# Reading a minibinder interface, mutation by mutation

The starting design is a 69-residue minibinder that lays its second helix, and the loop leading into it, against 2-C-methyl-D-erythritol 2,4-cyclodiphosphate synthase from the PVC group. All structures and binding verdicts here are computed, and none has been checked by experiment.

Target: MYVGIGYDIHRFVKDRKLILGGISFDHHSGLSGHSDADVVLHAIGDAILGAASLGDIGELFPDTDDKWKGISSQILLNKIMELVGEKGLHVNNVDVVFISQEPKISKQKKDMEKRISELLMVEPERVNVKATTNEGMDSIGRSESAAAQAVVTLTNNSKRS

Starting design: GRLKRLRKKLKKLEKQFKVYKKLAKKVLAKHERQGYPKMSDEDTEIVPRYYEIKNKIRFTKYQIEDALQ

Predicted structure:
């Protein structure tokens, strides 16, 4: 059993689509970045890479390489899953916290968990998505940014523990 | 049983993979020629699906090998 953590933060930008956990949200602002800037999937991807000792997203998908600039967060996660699968590992469970004043995610929580479980090839009961505010503190508390933190465990394909 | 279901799943995935591999190769080659712009909504459906199917094939093959042990 291997454990990894991931963290990601992005600024809100008005009149941009908001994608979180692979799900579109009806919100006045989205997150800035090279692509759809799905902060939830990025945190999960970093956690998976950490658990597999493969570094981090920035090392594997550097901003300086144009081929990654326009690629969706789902494609980046799929490529991470390819690398981890080639090492004979698979995801066991995921816990995610979305840290933002808005939007509230409670109505879409189950849809996010289902989409993440499909991407990670686990049962939906193995994925937990939760949210908290930053209590009005810092850029997140001023609704200028949103963050996510993820913890992932991996296990070997070949044997039961 | 489980092994028969996994082999059936693998055959279905491999059939889908042949289709999505062709489509995704065209989209990725176009994307490269254009200097890696932001993908269109249509291309964003094709390319993630291709990679998802590829990963599922790998995992299903591991499940089959595990069931044979």

The binder's M39, V47, P48 and Y51 gather around I75 on a target helix. Binder N55 hydrogen-bonds to the backbone of the target's N78 and E82, while binder F59 rests against the target's H90 and M121. Salt bridges join binder E52 to target R115, and binder K54 and R58 to target E82.

Every mutation is in the binder. Each mutant is compared with the parent sequence, meaning the best design up to that point.

## K38L, M39F and N55H

What happens with a more hydrophobic loop and a histidine in the second helix?

Prediction: The mutant is expected to be a much weaker binder. In the parent, K38 grazes the target's G70, M39 leans on its I75, and N55 bonds to its backbone. The mutant has no reliable placement, so its contacts are unknown, and no single mutation can be blamed.

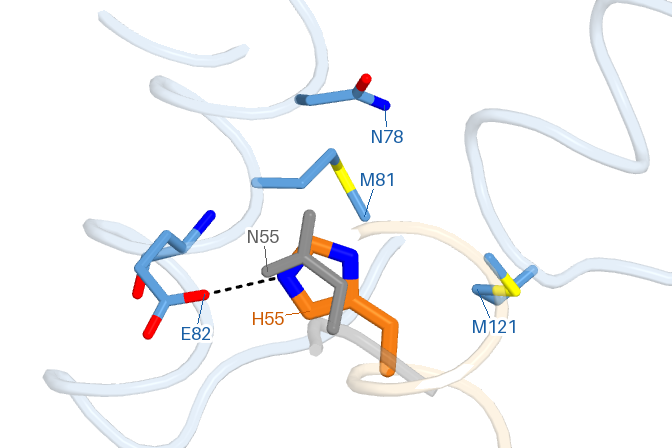
N55H beside the target's N78, M81, E82 and M121, with the old side chain gray, the new one orange and target residues blue. Each close-up shows one of several predicted models, with close polar atoms joined by dashes; the text counts only contacts that most of the models share.

## F59L

Can leucine stand in for an aromatic ring?

Prediction: This is a poorer predicted binder. Leucine keeps the target's M121 but loses its H90, perhaps through shorter reach. Elsewhere, binder M39 leaves target I75 and binder H31 meets target I71, so the cause may not be local.

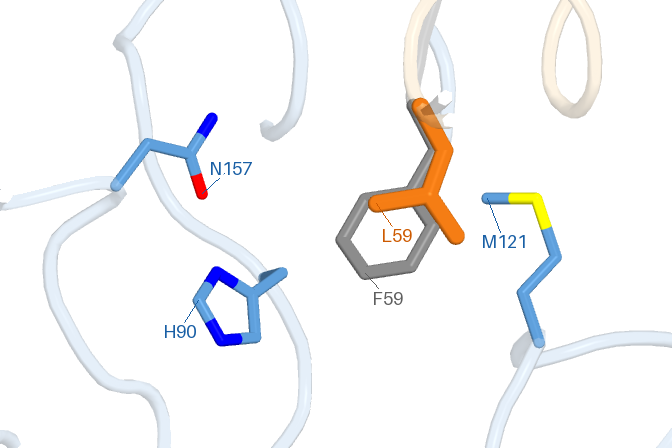
F59L with the target's H90, M121 and N157.

## V47Y

How does tyrosine fare in place of a small, branched side chain?

Prediction: The mutant ranks far lower. V47 sits against the target's I75, and with tyrosine the binder cannot be placed with confidence. The ring may be too bulky for a spot already ringed by other binder side chains.

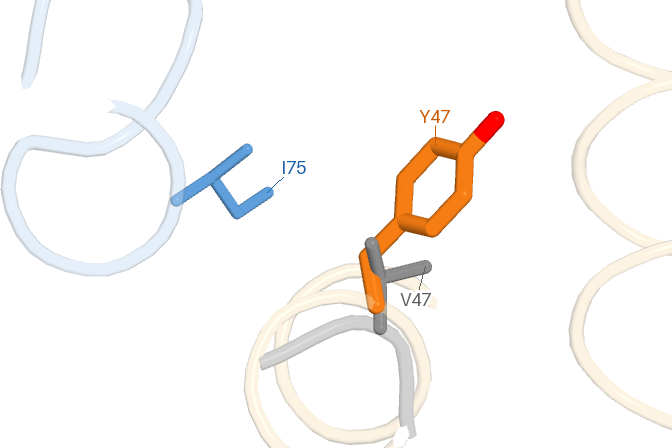
V47Y next to the target's I75.

## Y51F, K54I and Q69F

What comes of making three polar positions hydrophobic?

Prediction: Together these mutations are predicted to impair binding severely. They remove the Y51 hydroxyl that can hydrogen-bond to target K79, the K54 charge that pairs with target E82, and a glutamine that skims target S158 and K159. No dependable pose emerges, and the effects cannot be separated.

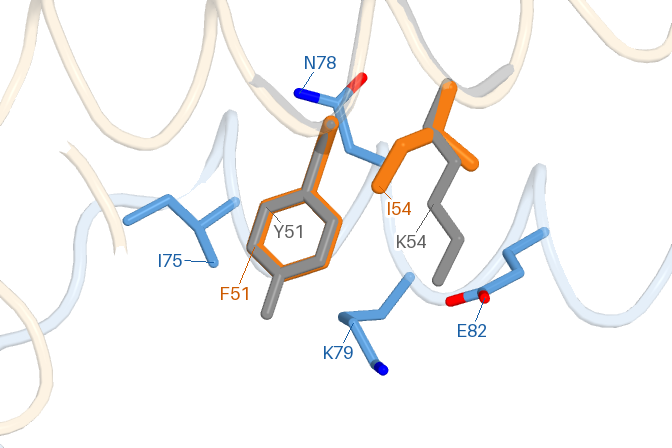
Y51F and K54I with the target's I75, N78, K79 and E82.

## E52I

What if a salt bridge gives way to a hydrophobic contact?

Prediction: The ranking is about unchanged. Isoleucine gives up the bridge to target R115 and lies against target E118 and L119. Other contacts shift too: binder D41 pairs with target K17, while binder R58 loses its bridge to target E82. Gains and losses may cancel.

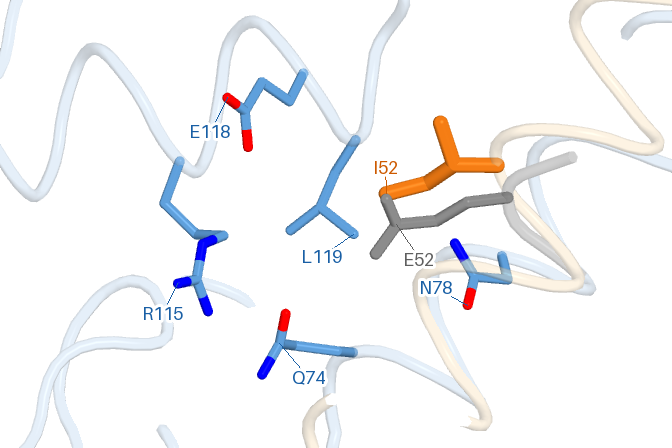
E52I among the target's Q74, N78, R115, E118 and L119.

## R58P

How does the second helix take a proline?

Prediction: Binding is expected to stay much the same. R58 pairs with the target's E82 and touches its G85, whereas proline makes no lasting contact. Proline also tends to disrupt helices, so the tie suggests that this arginine contributes little.

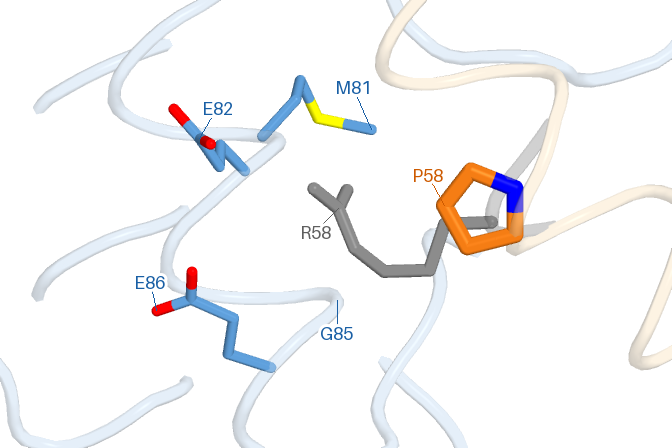
R58P near the target's M81, E82, G85 and E86.

## P37W

What does a large aromatic residue do in the binder's loop?

Prediction: The mutant is expected to be a stronger binder. Proline only brushes the target's G70. Tryptophan nestles against the target's W68, G70, I71 and I75, hydrogen-bonds to the backbone of its K67, and makes a backbone-to-backbone bond with its K69.

Tryptophan offers a broad ring system and, unlike proline, a backbone NH, which probably helps it anchor the loop. Binder G35 also gains a backbone bond to target K67, although binder Y36 loosens its hold and P48 loses its bond to target N78. P37W joins the parent sequence.

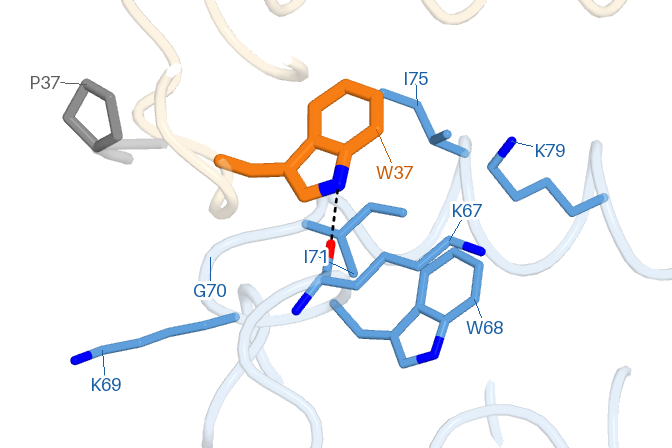
P37W, with the old binder laid onto the new pose, beside the target's K67, W68, K69, G70, I71, I75 and K79.

## E52Q, N55H and D66K

What follows from removing two acids and swapping asparagine for histidine?

Prediction: This is a far poorer predicted binder, with no trustworthy pose. In the parent, E52 pairs with target R115, N55 bonds to the backbone of target N78, and D66 lightly touches target R160. N55H has now appeared in two mutants that could not be placed, which casts suspicion on it without isolating it.

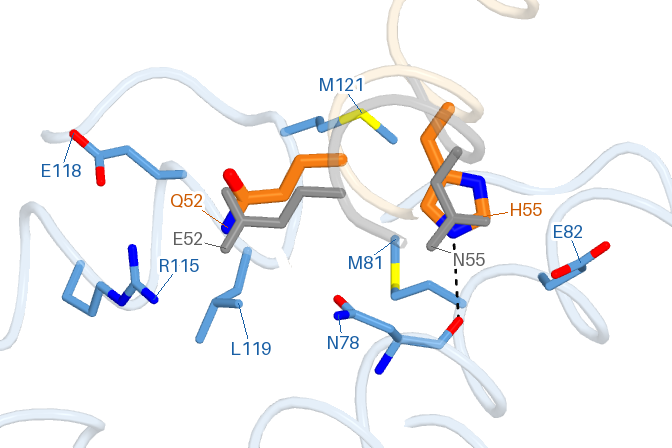
N55H and E52Q with the target's N78, M81, E82, R115, E118, L119 and M121.

## F59L on the P37W background

How does this leucine behave with tryptophan in the loop?

Prediction: The mutant ranks about level with the parent. This time leucine keeps the target's H90 and lets go of its M121. The anchored loop may make the smaller side chain easier to tolerate, but the parent retains F59.

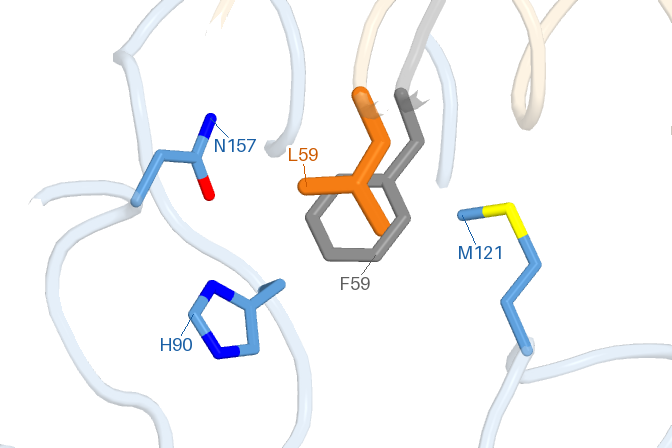
F59L alongside the target's H90, M121 and N157.

## Y36F

Does the hydroxyl next door to W37 matter?

Prediction: Little change in binding is expected. Either ring makes only glancing contact with the target's D66 and K69, so the hydroxyl seems to have little work to do.

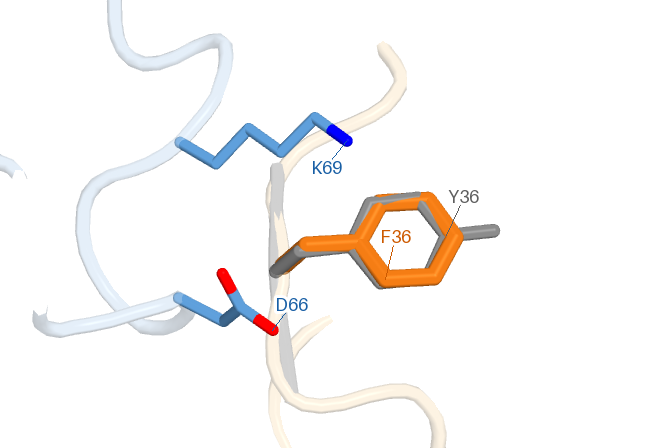
Y36F near the target's D66 and K69.

## D66N

What does neutralizing an acid near the binder's C-terminus do?

Prediction: The mutation is predicted to impair binding. Binder D66 just reaches the target's R160, while asparagine skims its N157, S158 and K159. Such faint contacts explain little, though a negative charge may suit this lysine- and arginine-bearing tail.

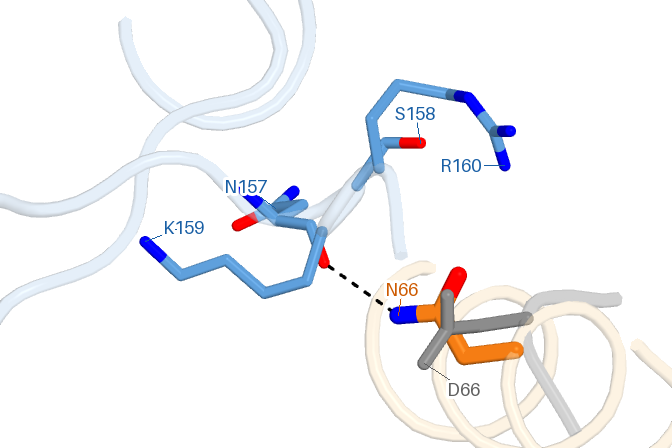
D66N with the target's N157, S158, K159 and R160.

## E52Q

What happens when glutamate alone becomes its neutral amide?

Prediction: A weaker binder is expected. Glutamine trades the salt bridge to target R115 and the contact with target L119 for a hydrogen bond to the backbone of target E118. Lost charge is an incomplete explanation, since isoleucine was tolerated here in the starting design.

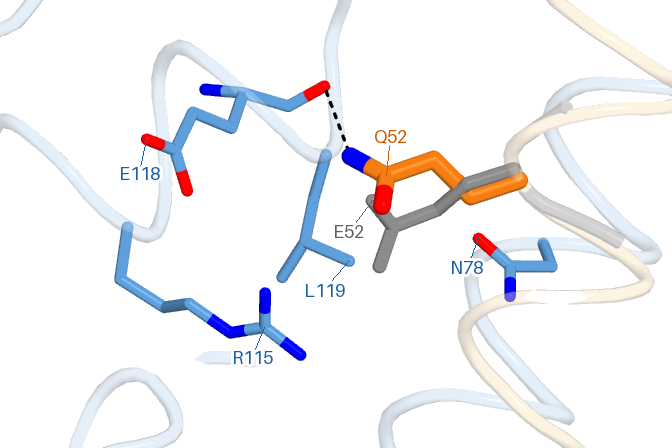
E52Q beside the target's N78, R115, E118 and L119.

## E52N

And what about an amide one carbon shorter?

Prediction: This mutation is predicted to improve binding. Asparagine also swaps the R115 bridge for a bond to the backbone of target E118, and binder D66 gains a bond to the backbone of target K159. The local contacts do not explain the difference from glutamine, though a shorter, less flexible side chain may make the same bond with less strain. E52N is carried forward with P37W.

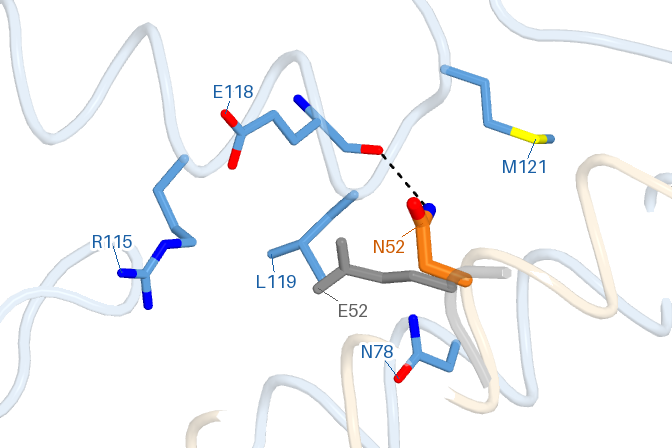
E52N amid the target's N78, R115, E118, L119 and M121.

## Y36F on the P37W, E52N background

Does the updated parent respond differently to losing the hydroxyl?

Prediction: The two rank about equally. Phenylalanine settles against the target's K69, which tyrosine only grazes, but the closer contact brings no clear benefit. Y36 stays.

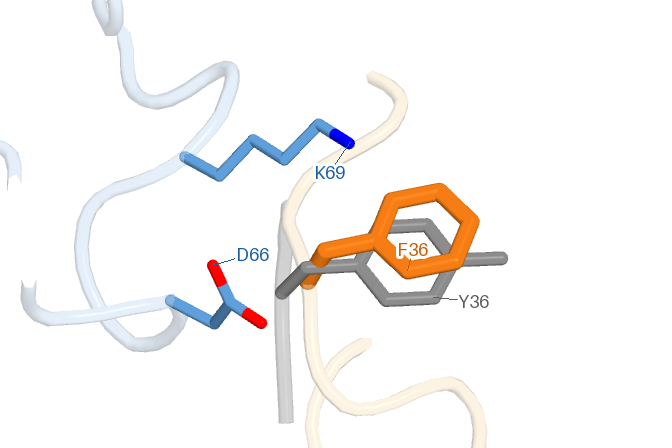
Y36F beside the target's D66 and K69.

## R58M

How does a long, uncharged side chain compare with arginine?

Prediction: The mutant is a comparable predicted binder. In this parent, R58 touches target E82 without a salt bridge, and methionine contacts both E82 and G85. Binder F59 and Y62 also reach target G85, while binder D66 loses its bond to target K159. As with proline, position 58 looks permissive.

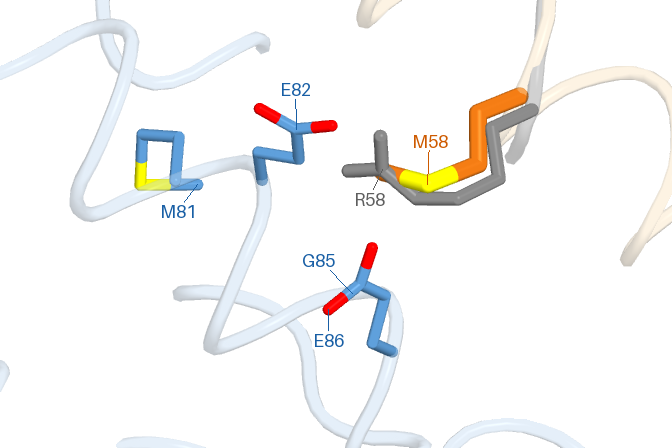
R58M with the target's M81, E82, G85 and E86.

## P48V, K54Q and F59L

What do three mutations spread along the second helix do together?

Prediction: The result is a better predicted binder. Valine keeps proline's contact with target Q74 but drops target I75, which binder M39 also leaves. Glutamine has no stable partner where lysine grazed target E82. Leucine sits against target H90 and M121, where phenylalanine met H90 and N157.

Replacing proline may steady the helix, but the credit belongs to the set, and F59L alone gave no gain in earlier parents. All three enter the parent sequence.

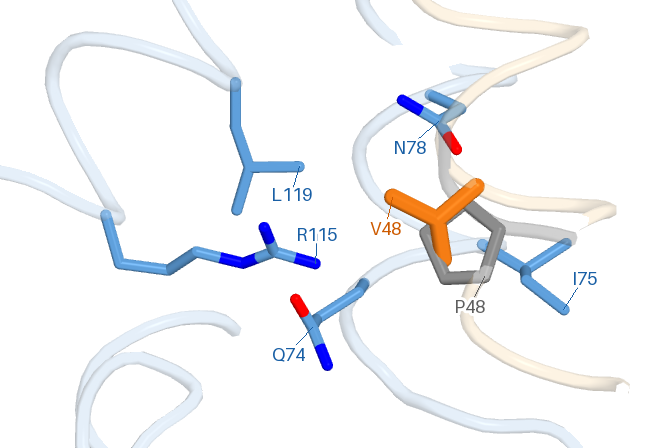
P48V with the target's Q74, I75, N78, R115 and L119.

## N52E

What if the original glutamate returns?

Prediction: The reversion ranks much lower. N52 now bonds to the backbone of target E118 and L119, and glutamate, which has no side-chain donor, cannot copy that. It regains the bridge to target R115, but binder E45 loses its own bridge to that arginine, suggesting that the acids compete for it.

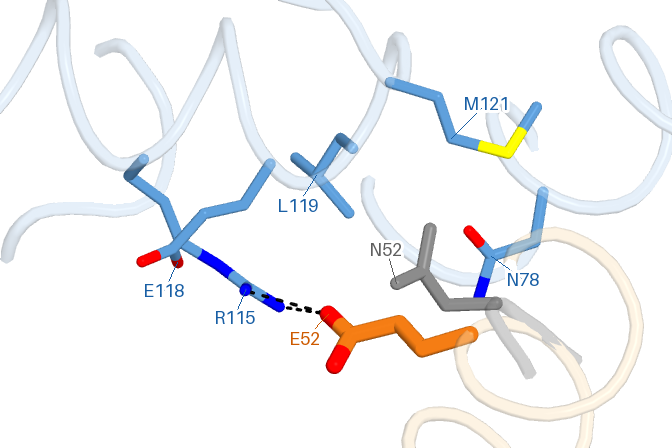
N52E with the target's N78, R115, E118, L119 and M121.

## N55A

How does the interface respond to trimming this asparagine to a methyl group?

Prediction: The mutant is expected to be a far weaker binder. Alanine keeps target M121 but loses the bond to the backbone of target N78 and the contacts with M81 and E82. Far away, binder W37 loses its hold on target K67, W68 and I71, which suggests that N55 helps seat the whole binder.

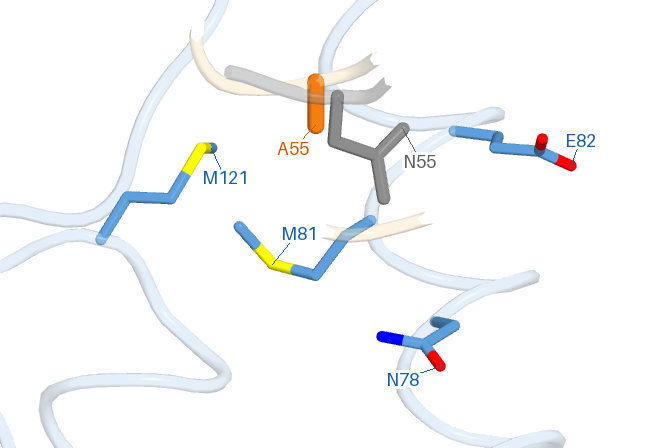
N55A near the target's N78, M81, E82 and M121.

## What this target wants

The best design carries P37W, P48V, E52N, K54Q and F59L. It ranks far higher than the starting design, and its interface is predicted with confidence.

Final design: GRLKRLRKKLKKLEKQFKVYKKLAKKVLAKHERQGYWKMSDEDTEIVVRYYNIQNKIRLTKYQIEDALQ

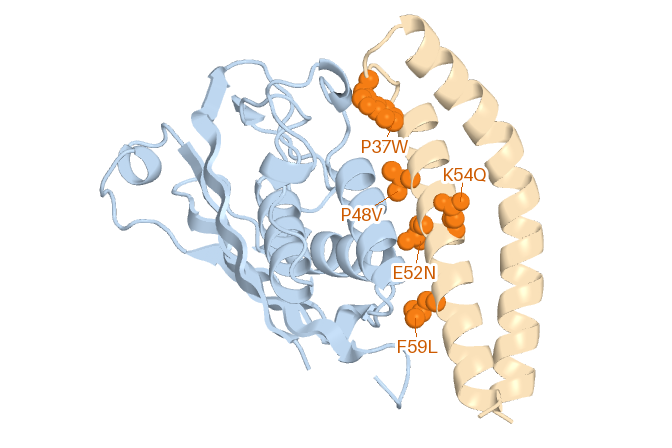
The final complex, with the target pale blue, the binder pale orange and the side chains that differ from the start as orange spheres.

The predictions favor a tryptophan at binder position 37, lying along the target from K67 to I71 and reaching I75. Beside that isoleucine, they favor keeping the compact V47, with Y51 also in contact. In the middle of the helix, they favor short amides that bond to the target's backbone: N52 to E118 and L119, and N55 to N78.

Farther along, a hydrophobic side chain at binder position 59 covers target H90 and M121, with leucine favored only in company with V48 and Q54. An acid at binder position 66 suits the target's basic tail, and binder D41 and E45 pair with target K17 and R115. Binder positions 36 and 58 tolerate the substitutions tried.

The predictions argue against tyrosine at 47, glutamate or glutamine in place of N52, alanine at 55 and asparagine at 66. Histidine at 55 also calls for caution, though it was never tested alone.